# Shaping a nanobody against a PEP-utilizing enzyme

The target is a PEP-utilizing enzyme from Rhodococcus pyridinivorans, or possibly one domain of it. Its site combines a helical surface with neighbouring loops. Every structure and outcome here is a model's plausible guess, and none has been measured.

Target sequence: MNSNEVNSTMSGNWRVASPGEVRGRAVVVRSQVDLARVTPGSVLVATQTDVNYAAQMLTAAAVLTEDGGRYSHAAIFCRENAIPCMVGIEGLLDAVTDGAEIVVSTGNRTLEIREVQA

Starting nanobody: QVQLVESGGGLVQAGGSLRLSCVVSGSTFNPFFVGWYRQAPGKQRELVAAIVEGRPIYYVDSVKGRFTISKDNAKKTVYLQMNSLKPEDTADYFCNLYIDSYNGEQVWGQGTQVTVSS

This is the structural model for those sequences.
């Protein structure tokens, strides 16, 4: 496994909860502390979301979750608020490094992940 | 330095109304996100209403149709009009905004208490 990938693309039959084409920096949220790093240009990446994520999801350029389907919190919230969102992205948290640049295409159901090398 | 001062809270009978104000000083007023949160005793802070550039105005379900968020850029003020108040609206109410989306800095006020008696 190459731990220093520069560019990669994920694709899958993921659920598009709300459409959009965006580019931004990934903020991988594993705890409440990580939510503080979400800014208007962020792509919020998490296992799942709940009501505590509301402000951050509204702020983010897109929301991606590893878990969830049509009725998950992320899917419903993002659909109601017109926030680009895909859910059920298996392997998402393993594939996305915090701070990586991500190009999200809901139309193609793809993520292009660009990691900056030191 | 940026300061937020909330006012307008108080004791009110169920079915009554209050208007909260949040005055911003020490910065130019060009927020990407402005919001009102509340925190009831023993509860986590929850986002109640938000104006986010480029998105529909957000309201949490429990206040839809009763609360209205607005802002006045010339006065650097955010408002929350609260109508048809219920005892379950009792909480400390906090104004929050991102002062400059380029810097990503989030600013909080000290809060104003709203108590709704039955």
């Amino acid at each position: 496994m190459n731990s220093n990938e520069v560019n990669s693309t994920m694709s899958g039959n993921w659920r598009v909860a709300s459409p959009g084409e965006v580019r931004g920096r990934a903020v991988v949220v594993r705890s409440q502390v990580d939510l503080a790093r979400v800014t208007p240009g962020s792509v919020l990446v998490a296992t799942q979301t709940d009501v505590n994520y509301a402000a951050q999801m509204l702020t983010a350029a897109a929301v991606l979750t590893e878990d969830g389907g049509r009725y998950s919190h992320a899917a419903i919230f993002c659909r109601e608020n017109a926030i680009p969102c895909m859910v059920g992205i298996e392997g998402l948290l393993d594939a996305v490094t915090d701070g990586a640049e991500i190009v999200v295409s809901t139309g193609n159901r793809t993520l292009e992940i660009r990691e900056v090398q030191a | 330095q940026v300061q937020l001062v909330e006012s307008g809270g108080g004791l009110v009978q169920a079915g009554g109304s209050l208007r909260l104000s949040c005055v911003v000083s020490g910065s130019t007023f060009n927020p990407f996100f402005v919001g009102w949160y509340r925190q009831a005793p023993g509860k986590q802070r929850e986002l109640v209403a938000a104006i986010v550039e480029g998105r529909p105005i957000y309201y949490v379900d429990s206040v839809k149709g009763r609360f209205t968020i607005s802002k006045d850029n010339a006065k650097k003020t955010v408002y929350l009009q609260m109508n048809s108040l219920k005892p379950e609206d009792t909480a400390d109410y906090f104004c929050n905004l991102y002062i400059d989306s380029y810097n990503g800095e989030q600013v909080w006020g000290q809060g104003t208490q709203v108590t709704v008696s039955s």

Numbering is sequential along each chain, without an antibody scheme. Initially, the binder's CDR1 and CDR3 loops lie around target Pro40 and Thr59, CDR2 meets Leu58, and the framework covers Ala54 and Ala55. Every swap is in the binder and is judged against the working design, the best so far.

## Trial 1: Pro56→Tyr

Problem: Pro56 in CDR2 grazes target Asn81. Does Pro56→Tyr tighten binding?

Solution: No, predicted binding is weaker, and no reliable pose emerges. The loop may need proline's rigidity or lack room for tyrosine.

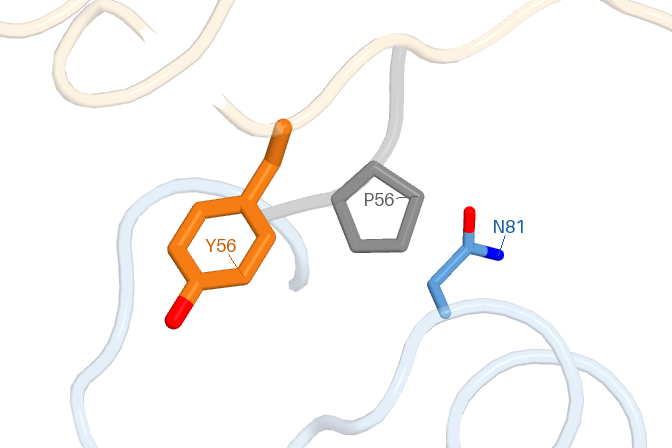
Pro56→Tyr overlaid on the earlier pose near target Asn81, with the old side chain gray, the new orange and the target blue. These views use one predicted model apiece and draw its polar contacts as dashes; only those that persist from model to model count as bonds in the text.

## Trial 2: Phe32→Leu and Tyr58→His

Problem: Phe32 in CDR1 rests on target Pro40 and Thr59, and Tyr58 in CDR2 on target Leu58 and Phe77. How would the binder fare with leucine and histidine, respectively?

Solution: Likely worse, with no convincing pose. Both swaps shrink a packing surface, so either could be responsible.

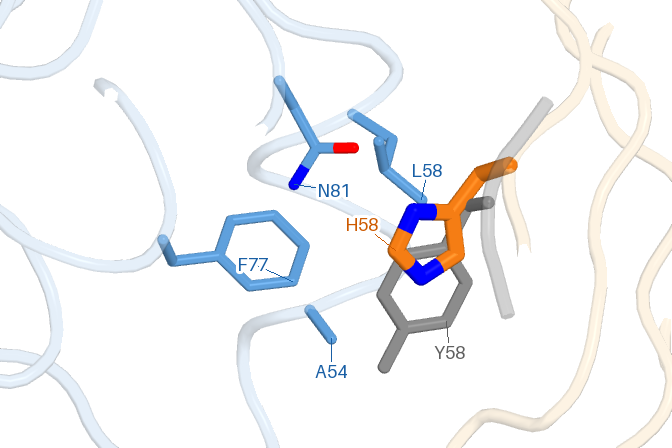
Tyr58→His beside target Ala54, Leu58, Phe77 and Asn81.

## Trial 3: Glu105→Val

Problem: Glu105 in CDR3 has no steady target contact. How does valine affect the bound state?

Solution: It is greatly stabilised in the model, and this becomes the working design. Valine makes no steady contact either. Binder Tyr98 gains a hydrogen bond to target Gln56 and leaves Pro40, while binder Tyr37 leaves target Ala55. The benefit seems indirect, perhaps through a reshaped CDR3.

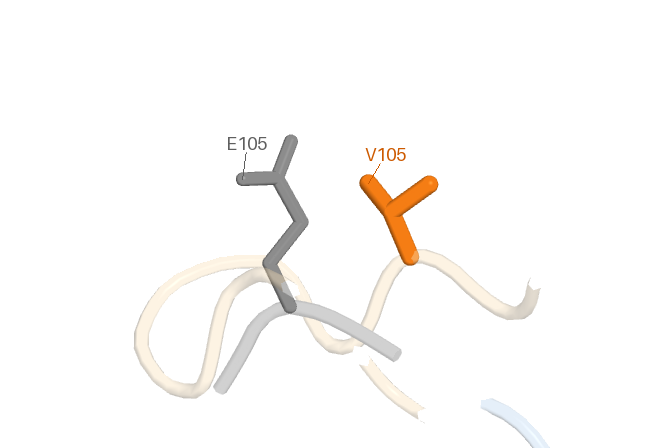
Glu105→Val, with no target residue close enough to draw.

## Trial 4: Phe32→Ser and Gly104→Leu

Problem: Phe32 now lies against target Thr39, Pro40 and Thr59, while Gly104 in CDR3 brushes target Ala36 and Thr39. What is the net effect of Phe32→Ser with Gly104→Leu?

Solution: A large predicted loss, with no dependable pose. Serine gives up the ring's packing, and leucine may restrict a turn that glycine allows.

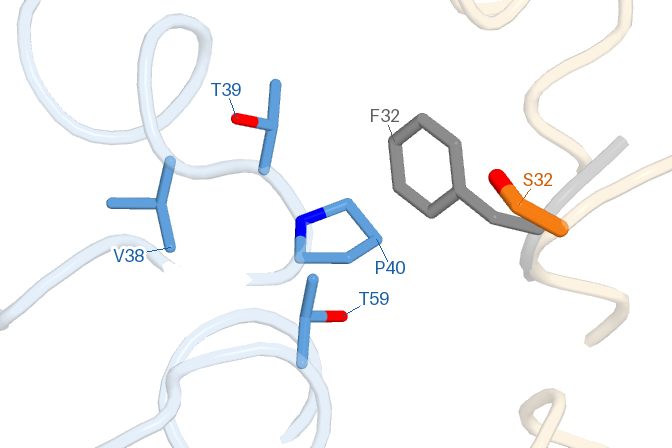
Phe32→Ser overlaid on the earlier pose near target Thr39, Pro40 and Thr59.

## Trial 5: Tyr98→Phe and Gly104→Asp

Problem: Tyr98 hydrogen-bonds to target Gln56, and Gly104 skims target Ala36 and Thr39. Is Tyr98→Phe with Gly104→Asp neutral?

Solution: No, it is predicted to be highly detrimental, and the pose is uncertain. A hydroxyl disappears and a charge replaces a flexible glycine, but we cannot separate their effects.

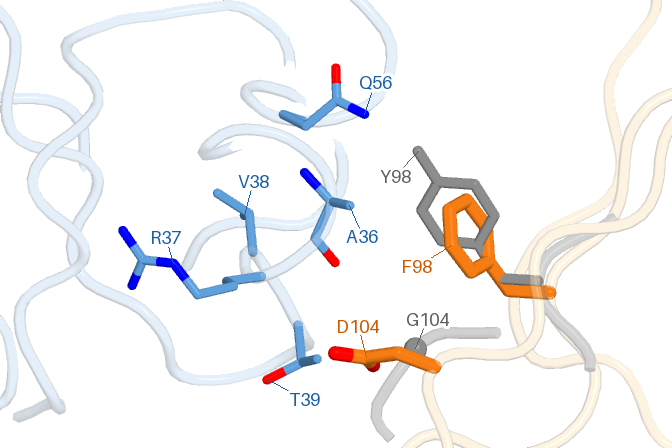
Tyr98→Phe and Gly104→Asp overlaid on the earlier pose near target Ala36, Thr39 and Gln56.

## Trial 6: Phe32→Tyr and Tyr58→Trp

Problem: Phe32 covers target Thr39, Pro40 and Thr59, and Tyr58 covers target Leu58 and Phe77. Do tyrosine and tryptophan, respectively, tighten binding?

Solution: Yes, predicted binding is tighter, and both carry forward. The packing partners remain, and Trp58 adds a hydrogen bond to target Asn81. Its broad ring and NH donor plausibly suit a greasy patch with a polar edge, though Tyr32 may contribute too.

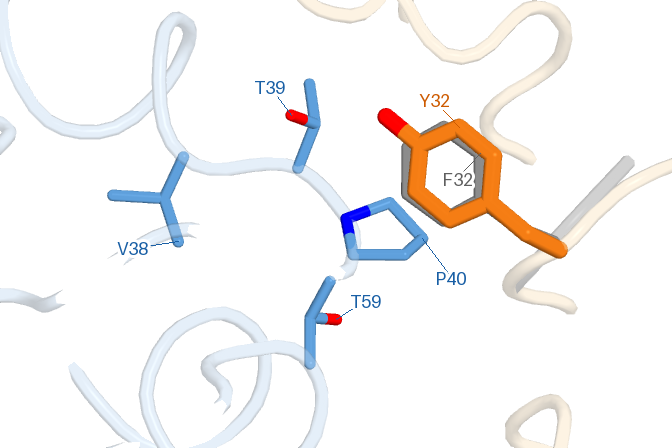
Phe32→Tyr against target Thr39, Pro40 and Thr59.

## Trial 7: Arg55→Ile and Tyr98→Leu

Problem: Arg55 in CDR2 lies along target Leu58 and Ile83 and hydrogen-bonds to the Asn81 backbone. Tyr98 bonds to target Gln56. How would Arg55→Ile with Tyr98→Leu fare?

Solution: Likely worse. Ile55 retains only Leu58, and Leu98 just grazes Gln56 and Thr59. Isoleucine lacks arginine's reach and donors, a possible cause, although both positions lose a hydrogen bond.

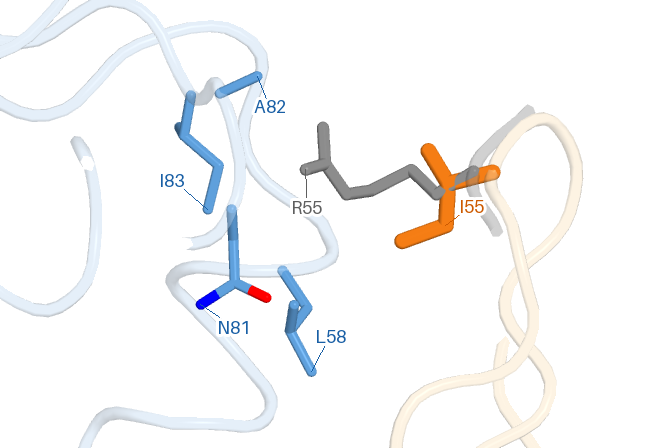
Arg55→Ile near target Leu58, Asn81 and Ile83.

## Trial 8: Arg55→Ser and Asn103→Leu

Problem: Arg55 spans target Leu58, Asn81 and Ile83, while Asn103 in CDR3 lightly touches target Ala36, Arg37 and Thr39. What does Arg55→Ser with Asn103→Leu do to the bound state?

Solution: It is strongly destabilised in the model, leaving no trustworthy pose. Serine is probably too short to stand in for arginine, but Leu103 may share the blame.

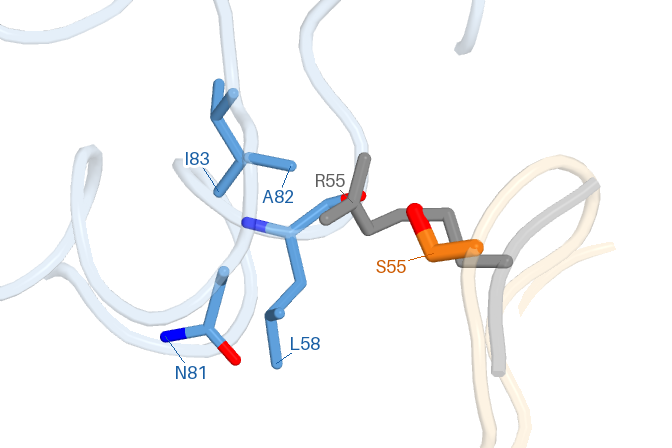
Arg55→Ser overlaid on the earlier pose near target Leu58, Asn81 and Ile83.

## Trial 9: Tyr98→Pro and Ile99→Ala

Problem: Tyr98 bonds to target Gln56, and its neighbour Ile99 has no steady target contact. What is the net effect of Tyr98→Pro with Ile99→Ala?

Solution: A predicted gain, and both join the working design. Neither new residue steadily touches the target, so contacts do not explain it. The pair may favor a useful CDR3 shape, and the Gln56 bond is dispensable here.

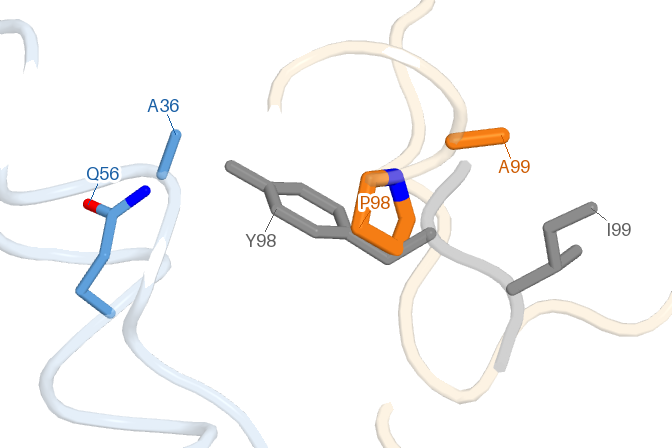
Tyr98→Pro and Ile99→Ala near target Ala36 and Gln56.

## Trial 10: Val52→Asp

Problem: Val52 in CDR2 presses on target Leu58. Is aspartate a neutral replacement?

Solution: No, it is expected to be very detrimental, and no credible pose is found. A carboxylate against leucine probably sheds water without gaining a polar partner.

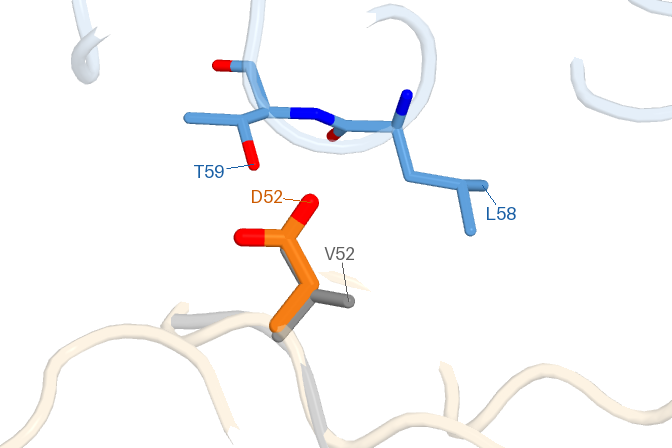
Val52→Asp overlaid on the earlier pose near target Leu58 and Thr59.

## Trial 11: Tyr32→Arg and Ser101→Tyr

Problem: Tyr32 sits on target Thr39, Pro40 and Thr59, while Ser101 in CDR3 has no steady contact. Does Tyr32→Arg with Ser101→Tyr tighten binding?

Solution: No, predicted binding is far weaker, without a settled pose. Flexible, charged arginine may be a poor substitute for a ring, and Tyr101 could add crowding.

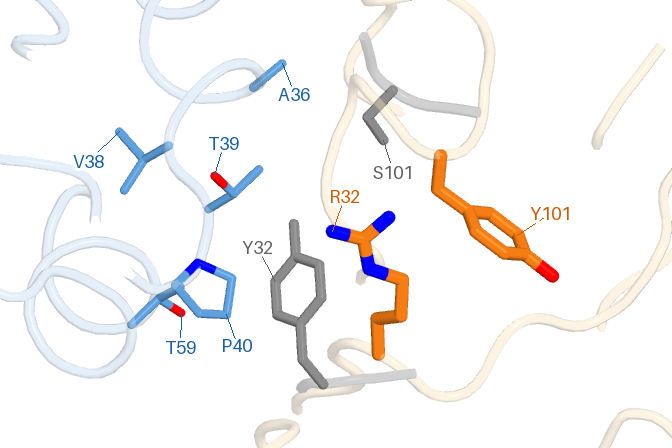
Tyr32→Arg and Ser101→Tyr near target Ala36, Thr39, Pro40 and Thr59.

## Trial 12: Asn103→Glu

Problem: Asn103 now has no steady target contact. How would the binder fare with glutamate there?

Solution: Likely on par, so the working design stays. Glutamate also finds no partner and presumably remains in water.

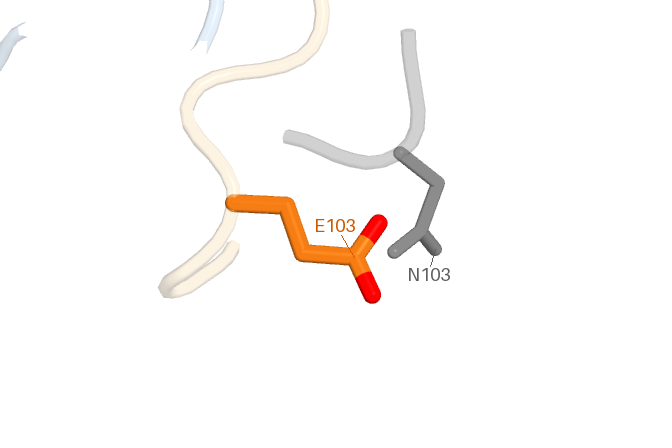
Asn103→Glu, with the old binder overlaid on the new pose and no target residue close enough to draw.

## Trial 13: Phe33→Leu and Gly104→Met

Problem: Phe33 in CDR1 rests on target Ala55, and Gly104 now lacks steady contact. How does Phe33→Leu with Gly104→Met affect the bound state?

Solution: The model finds it destabilised, although Leu33 keeps Ala55 and Met104 gains target Ala36. The contacts leave this unexplained; a smaller packing surface or lost glycine flexibility might matter.

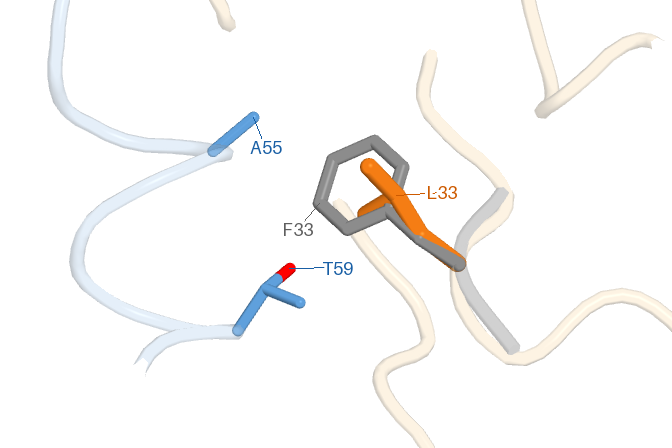
Phe33→Leu beside target Ala55 and Thr59.

## Trial 14: Tyr32→Ile

Problem: Tyr32 spans target Thr39, Pro40 and Thr59. What is the net effect of isoleucine there?

Solution: A large predicted loss. Ile32 holds Pro40 but loses both threonines. This lone swap suggests that hydrophobicity is insufficient without a ring's breadth.

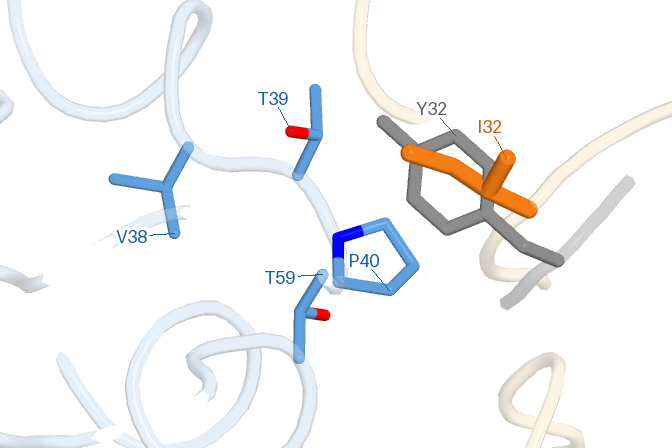
Tyr32→Ile near target Thr39, Pro40 and Thr59.

## Trial 15: Tyr32→Phe and Trp58→Tyr

Problem: Tyr32 covers target Thr39, Pro40 and Thr59, while Trp58 meets target Leu58 and Phe77 and bonds to Asn81. Is restoring phenylalanine and tyrosine, respectively, neutral?

Solution: No, it is predicted to be detrimental. The packing partners persist but the Asn81 bond disappears, mirroring trial 6. That points toward Trp58 without isolating it.

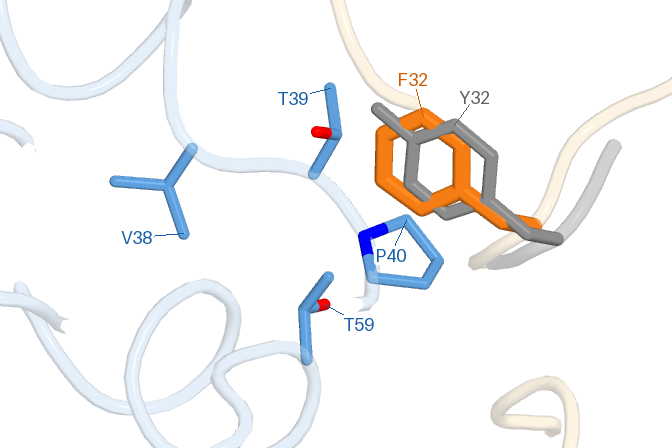
Tyr32→Phe against target Thr39, Pro40 and Thr59.

## Trial 16: Tyr32→Leu and Ser101→Val

Problem: Tyr32 lies across target Thr39, Pro40 and Thr59, and Ser101 has no steady contact. Does Tyr32→Leu with Ser101→Val tighten binding?

Solution: No, predicted binding is much weaker. The pose shifts, Leu32 keeps only Pro40, and Val101 gains no partner. The resemblance to Ile32 implicates the missing ring.

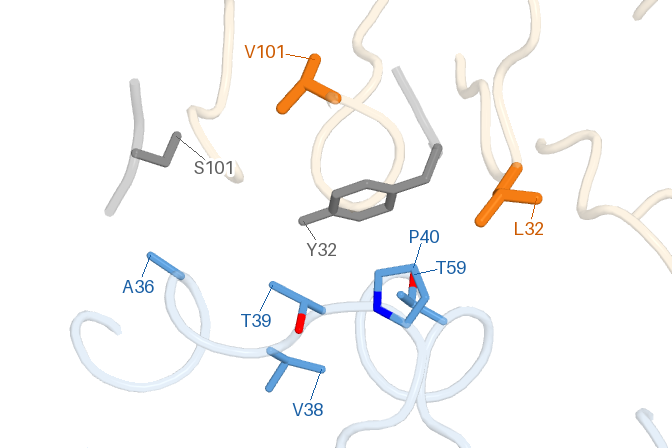
Tyr32→Leu and Ser101→Val near target Ala36, Thr39, Pro40 and Thr59.

## The final design

The best design comes from trial 9 and carries Phe32→Tyr, Tyr58→Trp, Tyr98→Pro, Ile99→Ala and Glu105→Val. It is predicted to bind far better than the start, with a confidently modelled interface.

Final sequence: QVQLVESGGGLVQAGGSLRLSCVVSGSTFNPYFVGWYRQAPGKQRELVAAIVEGRPIWYVDSVKGRFTISKDNAKKTVYLQMNSLKPEDTADYFCNLPADSYNGVQVWGQGTQVTVSS

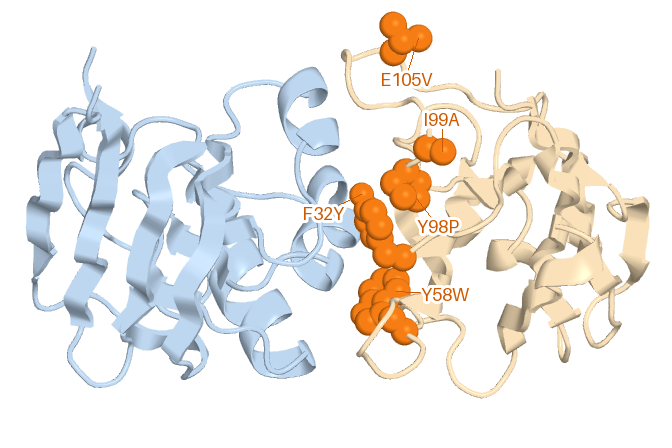
The final complex, with the target pale blue, the binder pale orange and the changed side chains as orange spheres.

## What this target wants

The predictions favor an aromatic ring at binder position 32, spread across target Thr39, Pro40 and Thr59. Around target Leu58 they favor a nonpolar Val52, a long Arg55 reaching Ile83 and the Asn81 backbone, and Trp58 packing on Phe77 while bonding to Asn81. Binder Phe33 and Leu47 cover target Ala55, with Leu47 also meeting Ala54. In CDR3, Val105 and the Pro98–Ala99 pair are favored despite lacking steady contacts.

They argue against non-aromatic residues at binder position 32, aspartate at 52 and tyrosine at 56. Shortening Arg55 or replacing Gly104 also looks risky, though both were tried only alongside other swaps. Binder Asp61 remains near the like-charged target Glu80, a possible repulsion that no trial tests.